The target is phosphoribosylaminoimidazole carboxylase.

Target sequence: MTKVVIIMGSKSDFEFADKIVKTLKDFGIHYELRIASAHKTPEKVLEILREYEKGNENLVYITIAGRSNALSGMVDANTRYPVIACPLYSEKFSGIDIFSSLRMPSGVAPLVILEPESAALAAAKILSLKDQKLGEKVSEYQRKMKDKLEREDEELRKG

Starting nanobody, numbered sequentially along its chain: QVQLQESGGGLVQPGGSLRLSCAASGSTFIVIYMGWYRQAPGKQRELVAAINIVGKTKYADSVKGRFTISRDNAKNTVYLQMNSLKPEDTAVYYCTAEYGRGEGLYWGQGTQVTVSS

All structures and binding effects described here are computed, not measured.

Q: The starting nanobody is the current lead. Its Ile32 touches target Phe14 and Leu33, while Gly100 and Arg101 form backbone hydrogen bonds with target Leu33 and His30. What follows from Ile32Gln, Gly100Asp and Arg101Phe?

A: The mutant is predicted to destabilize the complex greatly, and cannot be placed reliably. Polar glutamine may suit the hydrophobic patch poorly, though any of the substitutions could be responsible.

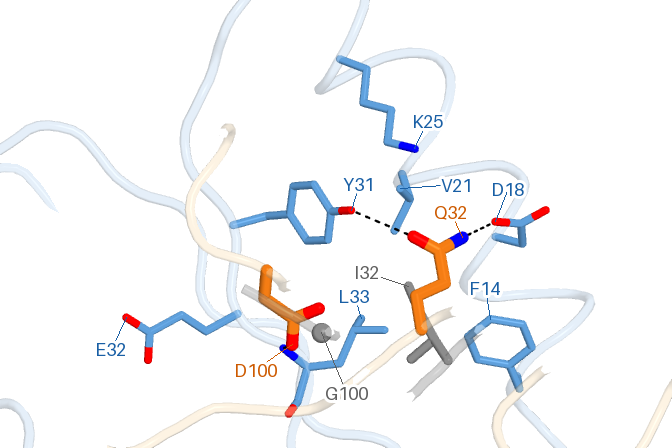
Ile32Gln and Gly100Asp with target Phe14, Tyr31 and Leu33; old side chains are gray, new ones orange and target residues blue. Only one of the repeated predictions is pictured each time, with dashes for its possible hydrogen bonds; the description keeps to bonds found in a majority of the models.

Q: Binder Ile53 rests against target Lys11 and Phe14, and binder Glu103 has no lasting partner. What about Ile53Phe with Glu103Arg?

A: The pair is predicted to be tolerated, with no clear gain, so the current lead stays. Phe53 keeps the old contacts and reaches target Ile35, while Arg103 finds no steady partner. There appears to be room for a ring at 53.

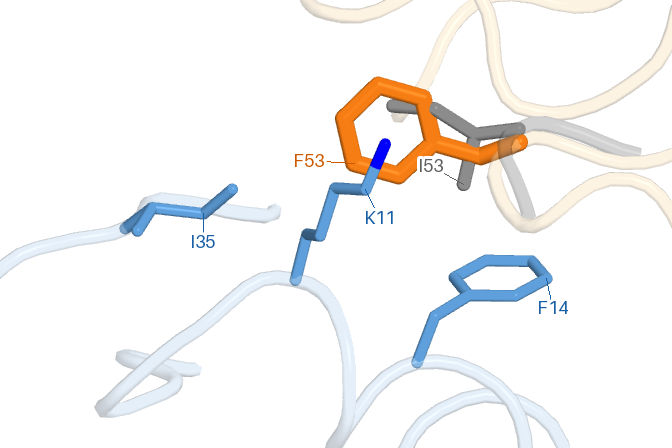
Ile53Phe with target Lys11, Phe14 and Ile35.

Q: Binder Tyr33 touches target Phe14 and hydrogen-bonds to Asp18, Val54 meets target Lys11 and Glu15, and Gly100 pairs with the backbone of target Leu33. How do Tyr33Ile, Val54Glu and Gly100Met fare?

A: They come out far behind in the prediction, with no dependable binding geometry. Isoleucine cannot replace tyrosine's hydrogen bond, and Glu54 might repel target Glu15.

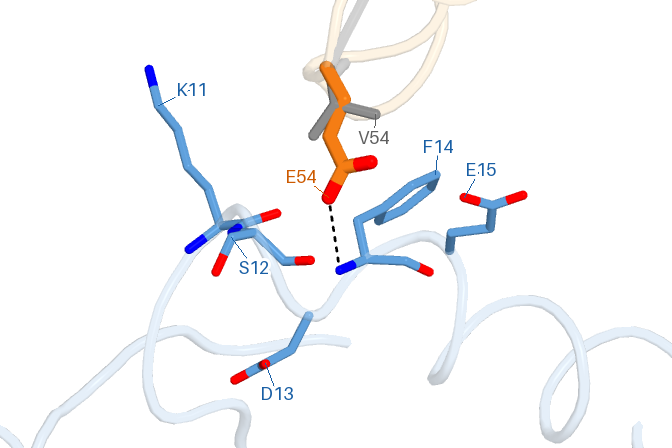
Val54Glu with target Lys11, Phe14 and Glu15.

Q: Suppose the binder takes Tyr33Gly and Gly100Glu, at the positions facing target Phe14, Asp18 and Leu33?

A: This is predicted to be severely damaging, leaving the docking uncertain. Glycine offers Asp18 no side chain, and Glu100 might put a charge against hydrophobic Leu33. The two effects cannot be separated.

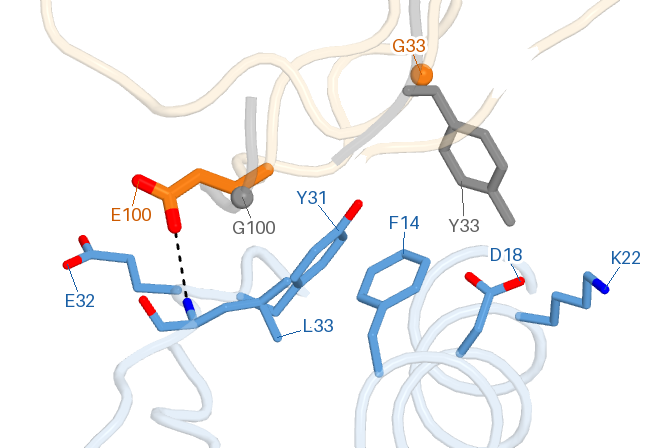
Gly100Glu and Tyr33Gly with target Phe14, Asp18, Glu32 and Leu33.

Q: And Tyr33Phe, Gly100Asn and Arg101Leu, where the old binder residues hydrogen-bond to target Asp18, Leu33 and His30 respectively?

A: Strong destabilization is predicted, and no trustworthy arrangement emerges. Phenylalanine keeps the ring but lacks the hydroxyl for Asp18. That may matter, although the two substitutions in the binder's CDR3 loop could matter as much.

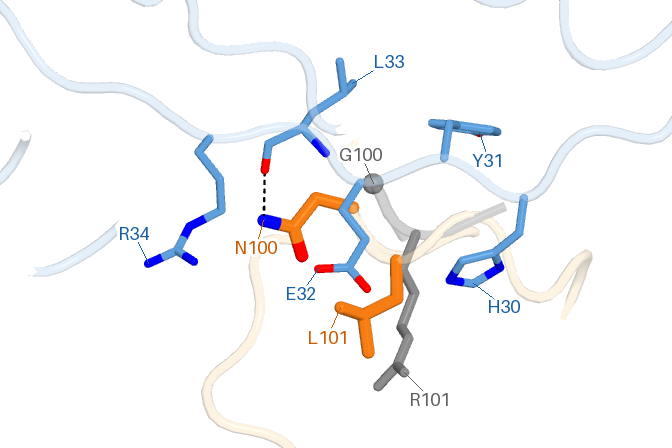
Gly100Asn and Arg101Leu with target His30, Glu32 and Leu33.

Q: Binder Tyr33 contacts target Phe14 and Asp18, Ile53 contacts Lys11 and Phe14, and Tyr99 grazes target Tyr31. What do Tyr33Ser, Ile53Phe and Tyr99Arg do?

A: The mutant falls far behind in the prediction and has no convincing placement. Since Phe53 is tolerated in an earlier mutant, suspicion falls on the others. Serine may be too short to reach Asp18.

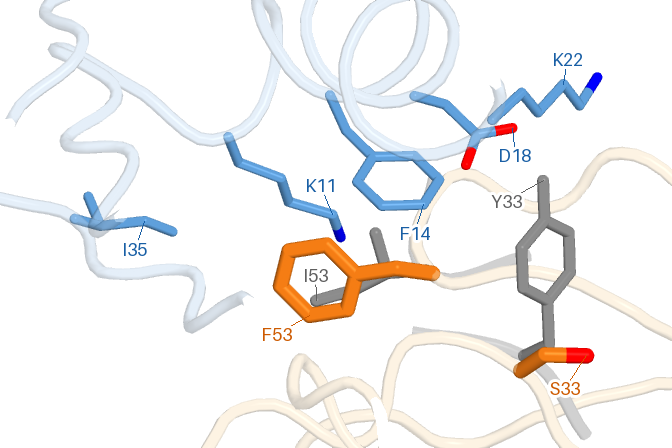
Ile53Phe and Tyr33Ser with target Lys11, Phe14 and Asp18.

Q: Take binder Tyr33 and Ile53 again, both on target Phe14, along with Gly100, bonded to target Leu33. What comes of Tyr33Arg, Ile53Phe and Gly100Ser?

A: Together they are predicted to stabilize the complex, and this mutant becomes the current lead. Arg33 forms a salt bridge with target Asp18, despite the nearby positive charges of Lys22 and Lys25. Phe53 lies against Lys11 and Phe14, and Ser100 preserves the backbone bond. Elsewhere, binder Ile32 gains target Tyr31, while binder Phe29 leaves Glu32 and Arg101 loses its bond to His30. The salt bridge is a plausible source of the gain, but is not tested alone.

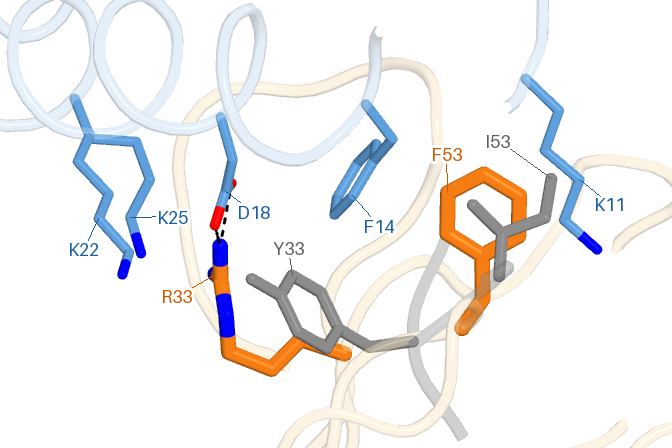
Tyr33Arg and Ile53Phe with target Lys11, Phe14, Asp18, Lys22 and Lys25.

Q: Binder Val31 has no regular contact, and Leu105 only brushes target Lys25. Do Val31Ile and Leu105Thr matter?

A: They are predicted to be advantageous, and both are carried into the current lead. Ile31 still has no steady partner, but Thr105 hydrogen-bonds to target Lys25. A hydroxyl probably suits the lysine's charged tip better than leucine does, though an indirect effect of Ile31 remains possible.

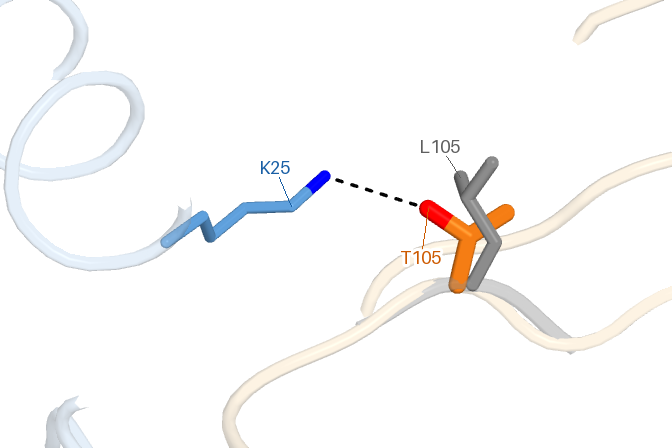
Leu105Thr with target Lys25.

Q: Binder Val54 now touches target Lys11, Phe14 and Glu15, while Lys56 and Arg101 form salt bridges with target Glu15 and Glu32. What happens with Val54Tyr, Lys56Ile and Arg101Ile?

A: The prediction puts this mutant far behind, with its position on the target unresolved. Isoleucines cannot pair with those glutamates, a likely cost, and tyrosine may also crowd the space at 54.

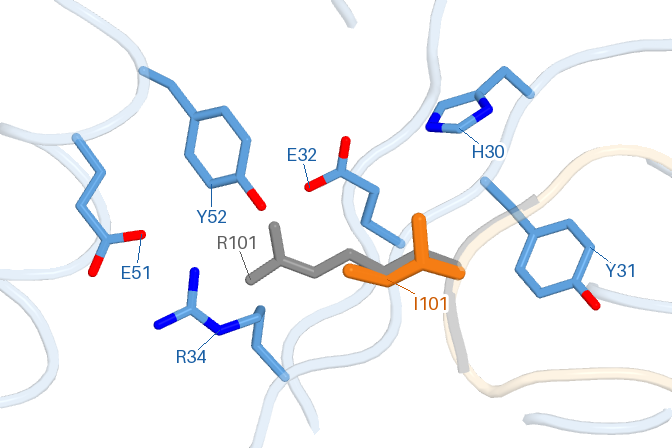
Arg101Ile with target His30, Glu32 and Arg34.

Q: Binder Asn52 touches target Phe14 and hydrogen-bonds to Glu15, and Ser100 holds the backbone of target Leu33. How about Asn52Tyr with Ser100Met?

A: Heavy damage is predicted, and the binder has no well-defined site. Both side chains grow considerably, so crowding at either position is a reasonable guess.

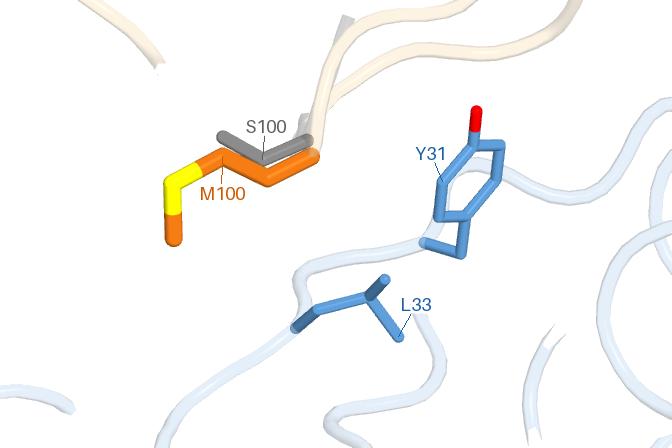
Ser100Met with target Tyr31 and Leu33.

Q: What if that same Asn52, beside target Phe14 and Glu15, undergoes Asn52Thr, together with Gly104Glu at a binder position that skims target Lys25?

A: This mutant comes out ahead in the prediction and takes over as the current lead. Thr52 keeps Phe14 but gives up the hydrogen bond to Glu15, and Glu104 remains only marginally in touch with Lys25. Binder Glu103 now meets target Gly28, and Arg33 is no longer close to Lys25. Less repulsion might help, but the contacts do not clearly explain the gain.

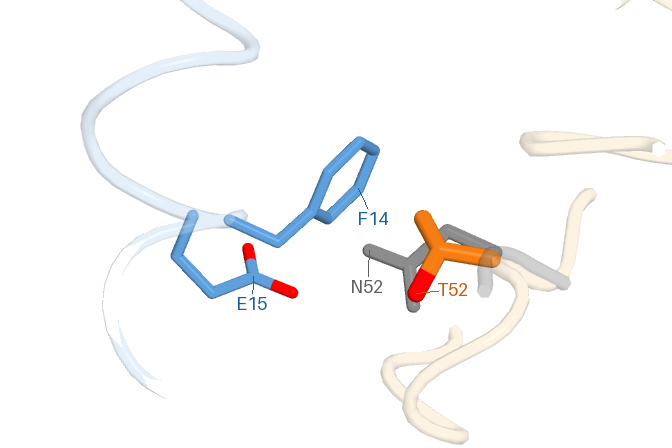
Asn52Thr with target Phe14 and Glu15.

Q: Binder Phe53 sits against target Lys11 and Phe14, while Glu98 and Arg101 form salt bridges with target Lys25 and Glu32. What is the effect of Phe53Tyr, Glu98Asp and Arg101Tyr?

A: They are predicted to destabilize the complex greatly. Asp98 still pairs with Lys25, but Tyr53 loses Phe14, and Tyr101 touches His30 and Glu32 without a salt bridge. The lost aromatic contact and charge pair are the likeliest causes.

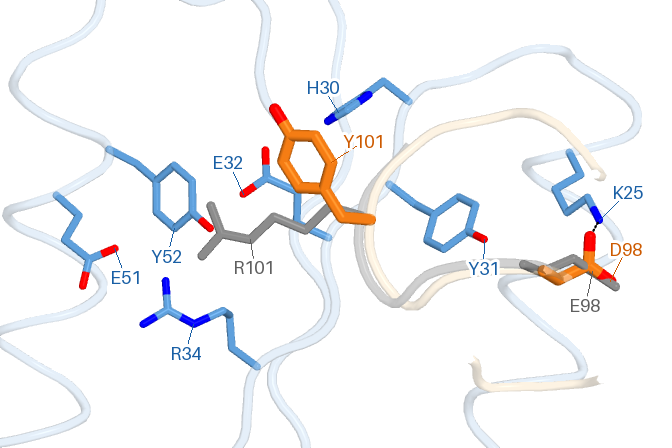
Arg101Tyr and Glu98Asp with target Lys25, His30 and Glu32.

Q: Binder Ile32 nestles among target Phe14, Tyr31 and Leu33, Arg101 pairs with target Glu32, and Thr105 bonds to target Lys25. Where do Ile32Phe, Arg101Tyr and Thr105Asp lead?

A: They land far behind in the prediction, without a credible docked structure. Phenylalanine may be too large for isoleucine's niche, and the positive charge at 101 is again missing. The contribution of Asp105 is unknown.

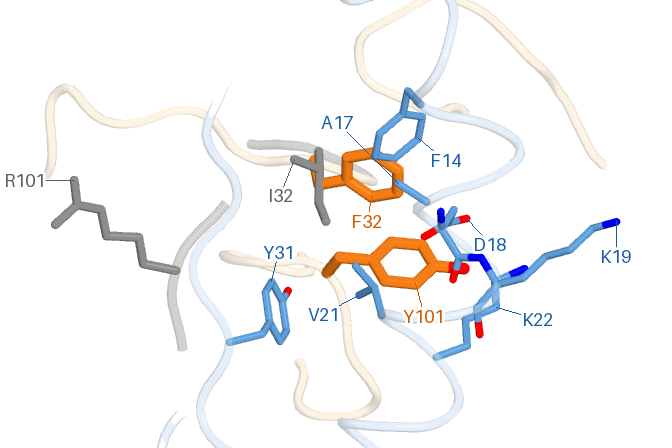
Arg101Tyr and Ile32Phe, overlaid on the earlier design's pose, with target Phe14, Val21 and Tyr31.

Q: Binder Phe53 and Val54 both cover target Lys11 and Phe14, and Glu98 pairs with target Lys25. What of Phe53Leu, Val54Lys and Glu98His?

A: The combination is predicted to be very damaging, and its binding mode is unclear. Lys54 might repel target Lys11, and histidine lacks the negative charge that complements Lys25. Leucine is harder to blame, as the similar isoleucine fits at 53 in the starting design.

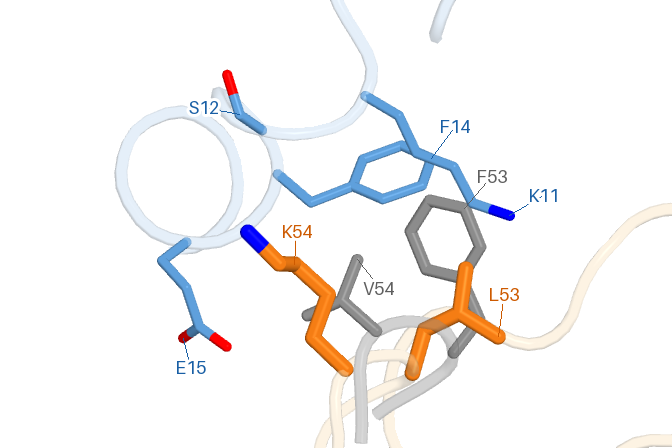
Val54Lys and Phe53Leu with target Lys11, Phe14 and Glu15.

Q: Consider Ile32Arg and Glu98Ala, which replace the binder's contact with target Phe14, Tyr31 and Leu33 and its salt bridge partner for Lys25. How does the complex respond?

A: It is predicted to be much less stable, with no reliable fit. Arginine would bring charge into a hydrophobic patch, and alanine cannot pair with Lys25. Either could be enough.

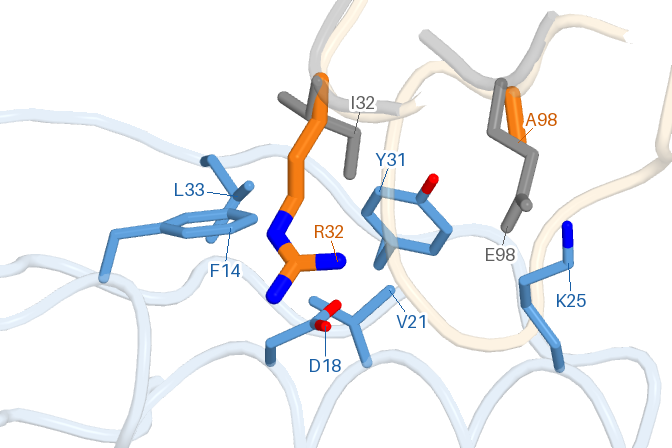
Ile32Arg and Glu98Ala, overlaid on the earlier design's pose, with target Phe14, Lys25, Tyr31 and Leu33.

Q: Binder Ser100 shares a backbone hydrogen bond with target Leu33, and Glu104 lightly touches target Lys25. What do Ser100Ile and Glu104Arg bring?

A: The mutant comes out behind in the prediction and is not kept. Ile100 retains the backbone bond and adds contact with Leu33, while Arg104 stays at the fringe of Lys25. A branched side chain may strain the loop, or arginine may repel the lysine; the contacts do not settle it.

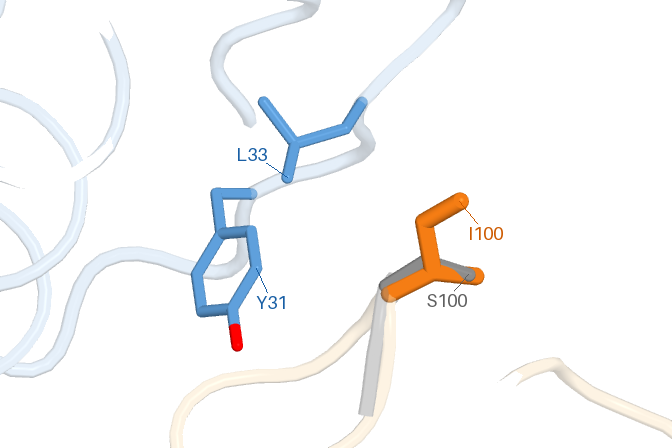
Ser100Ile with target Tyr31 and Leu33.

The best design overall carries Val31Ile, Tyr33Arg, Asn52Thr, Ile53Phe, Gly100Ser, Gly104Glu and Leu105Thr. It comes out far ahead of the start in the prediction, with a confidently modelled interface.

Final sequence: QVQLQESGGGLVQPGGSLRLSCAASGSTFIIIRMGWYRQAPGKQRELVAAITFVGKTKYADSVKGRFTISRDNAKNTVYLQMNSLKPEDTAVYYCTAEYSRGEETYWGQGTQVTVSS

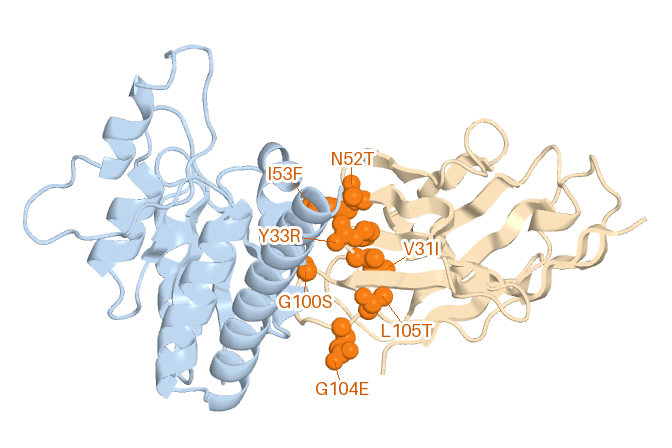
The whole final complex, with the target pale blue, the binder pale orange and side chains that differ from the start as orange spheres.

The predictions favor a binder that covers target Phe14 with moderately sized, largely nonpolar side chains: Ile32, which also meets target Tyr31 and Leu33, and Thr52, Phe53 and Val54. Around that patch they favor complementary partners: binder Arg33 for target Asp18, Arg101 for Glu32, Lys56 near Glu15, and acidic Glu98 with hydroxyl-bearing Thr105 for Lys25. Binder Tyr99, Ser100 and Gly102 make backbone hydrogen bonds to the target strand at Tyr31 and Leu33, with glycine or serine the safest choice at 100, and binder Glu103 bonds to target His30.

The predictions argue against polar or bulky replacements at binder position 32, a large ring at 52, charge or bulk at 54, larger side chains at 100, and losing the partners of target Asp18, Lys25 and Glu32. Because every mutant combines substitutions, these preferences are inferred from groups and are not established one by one.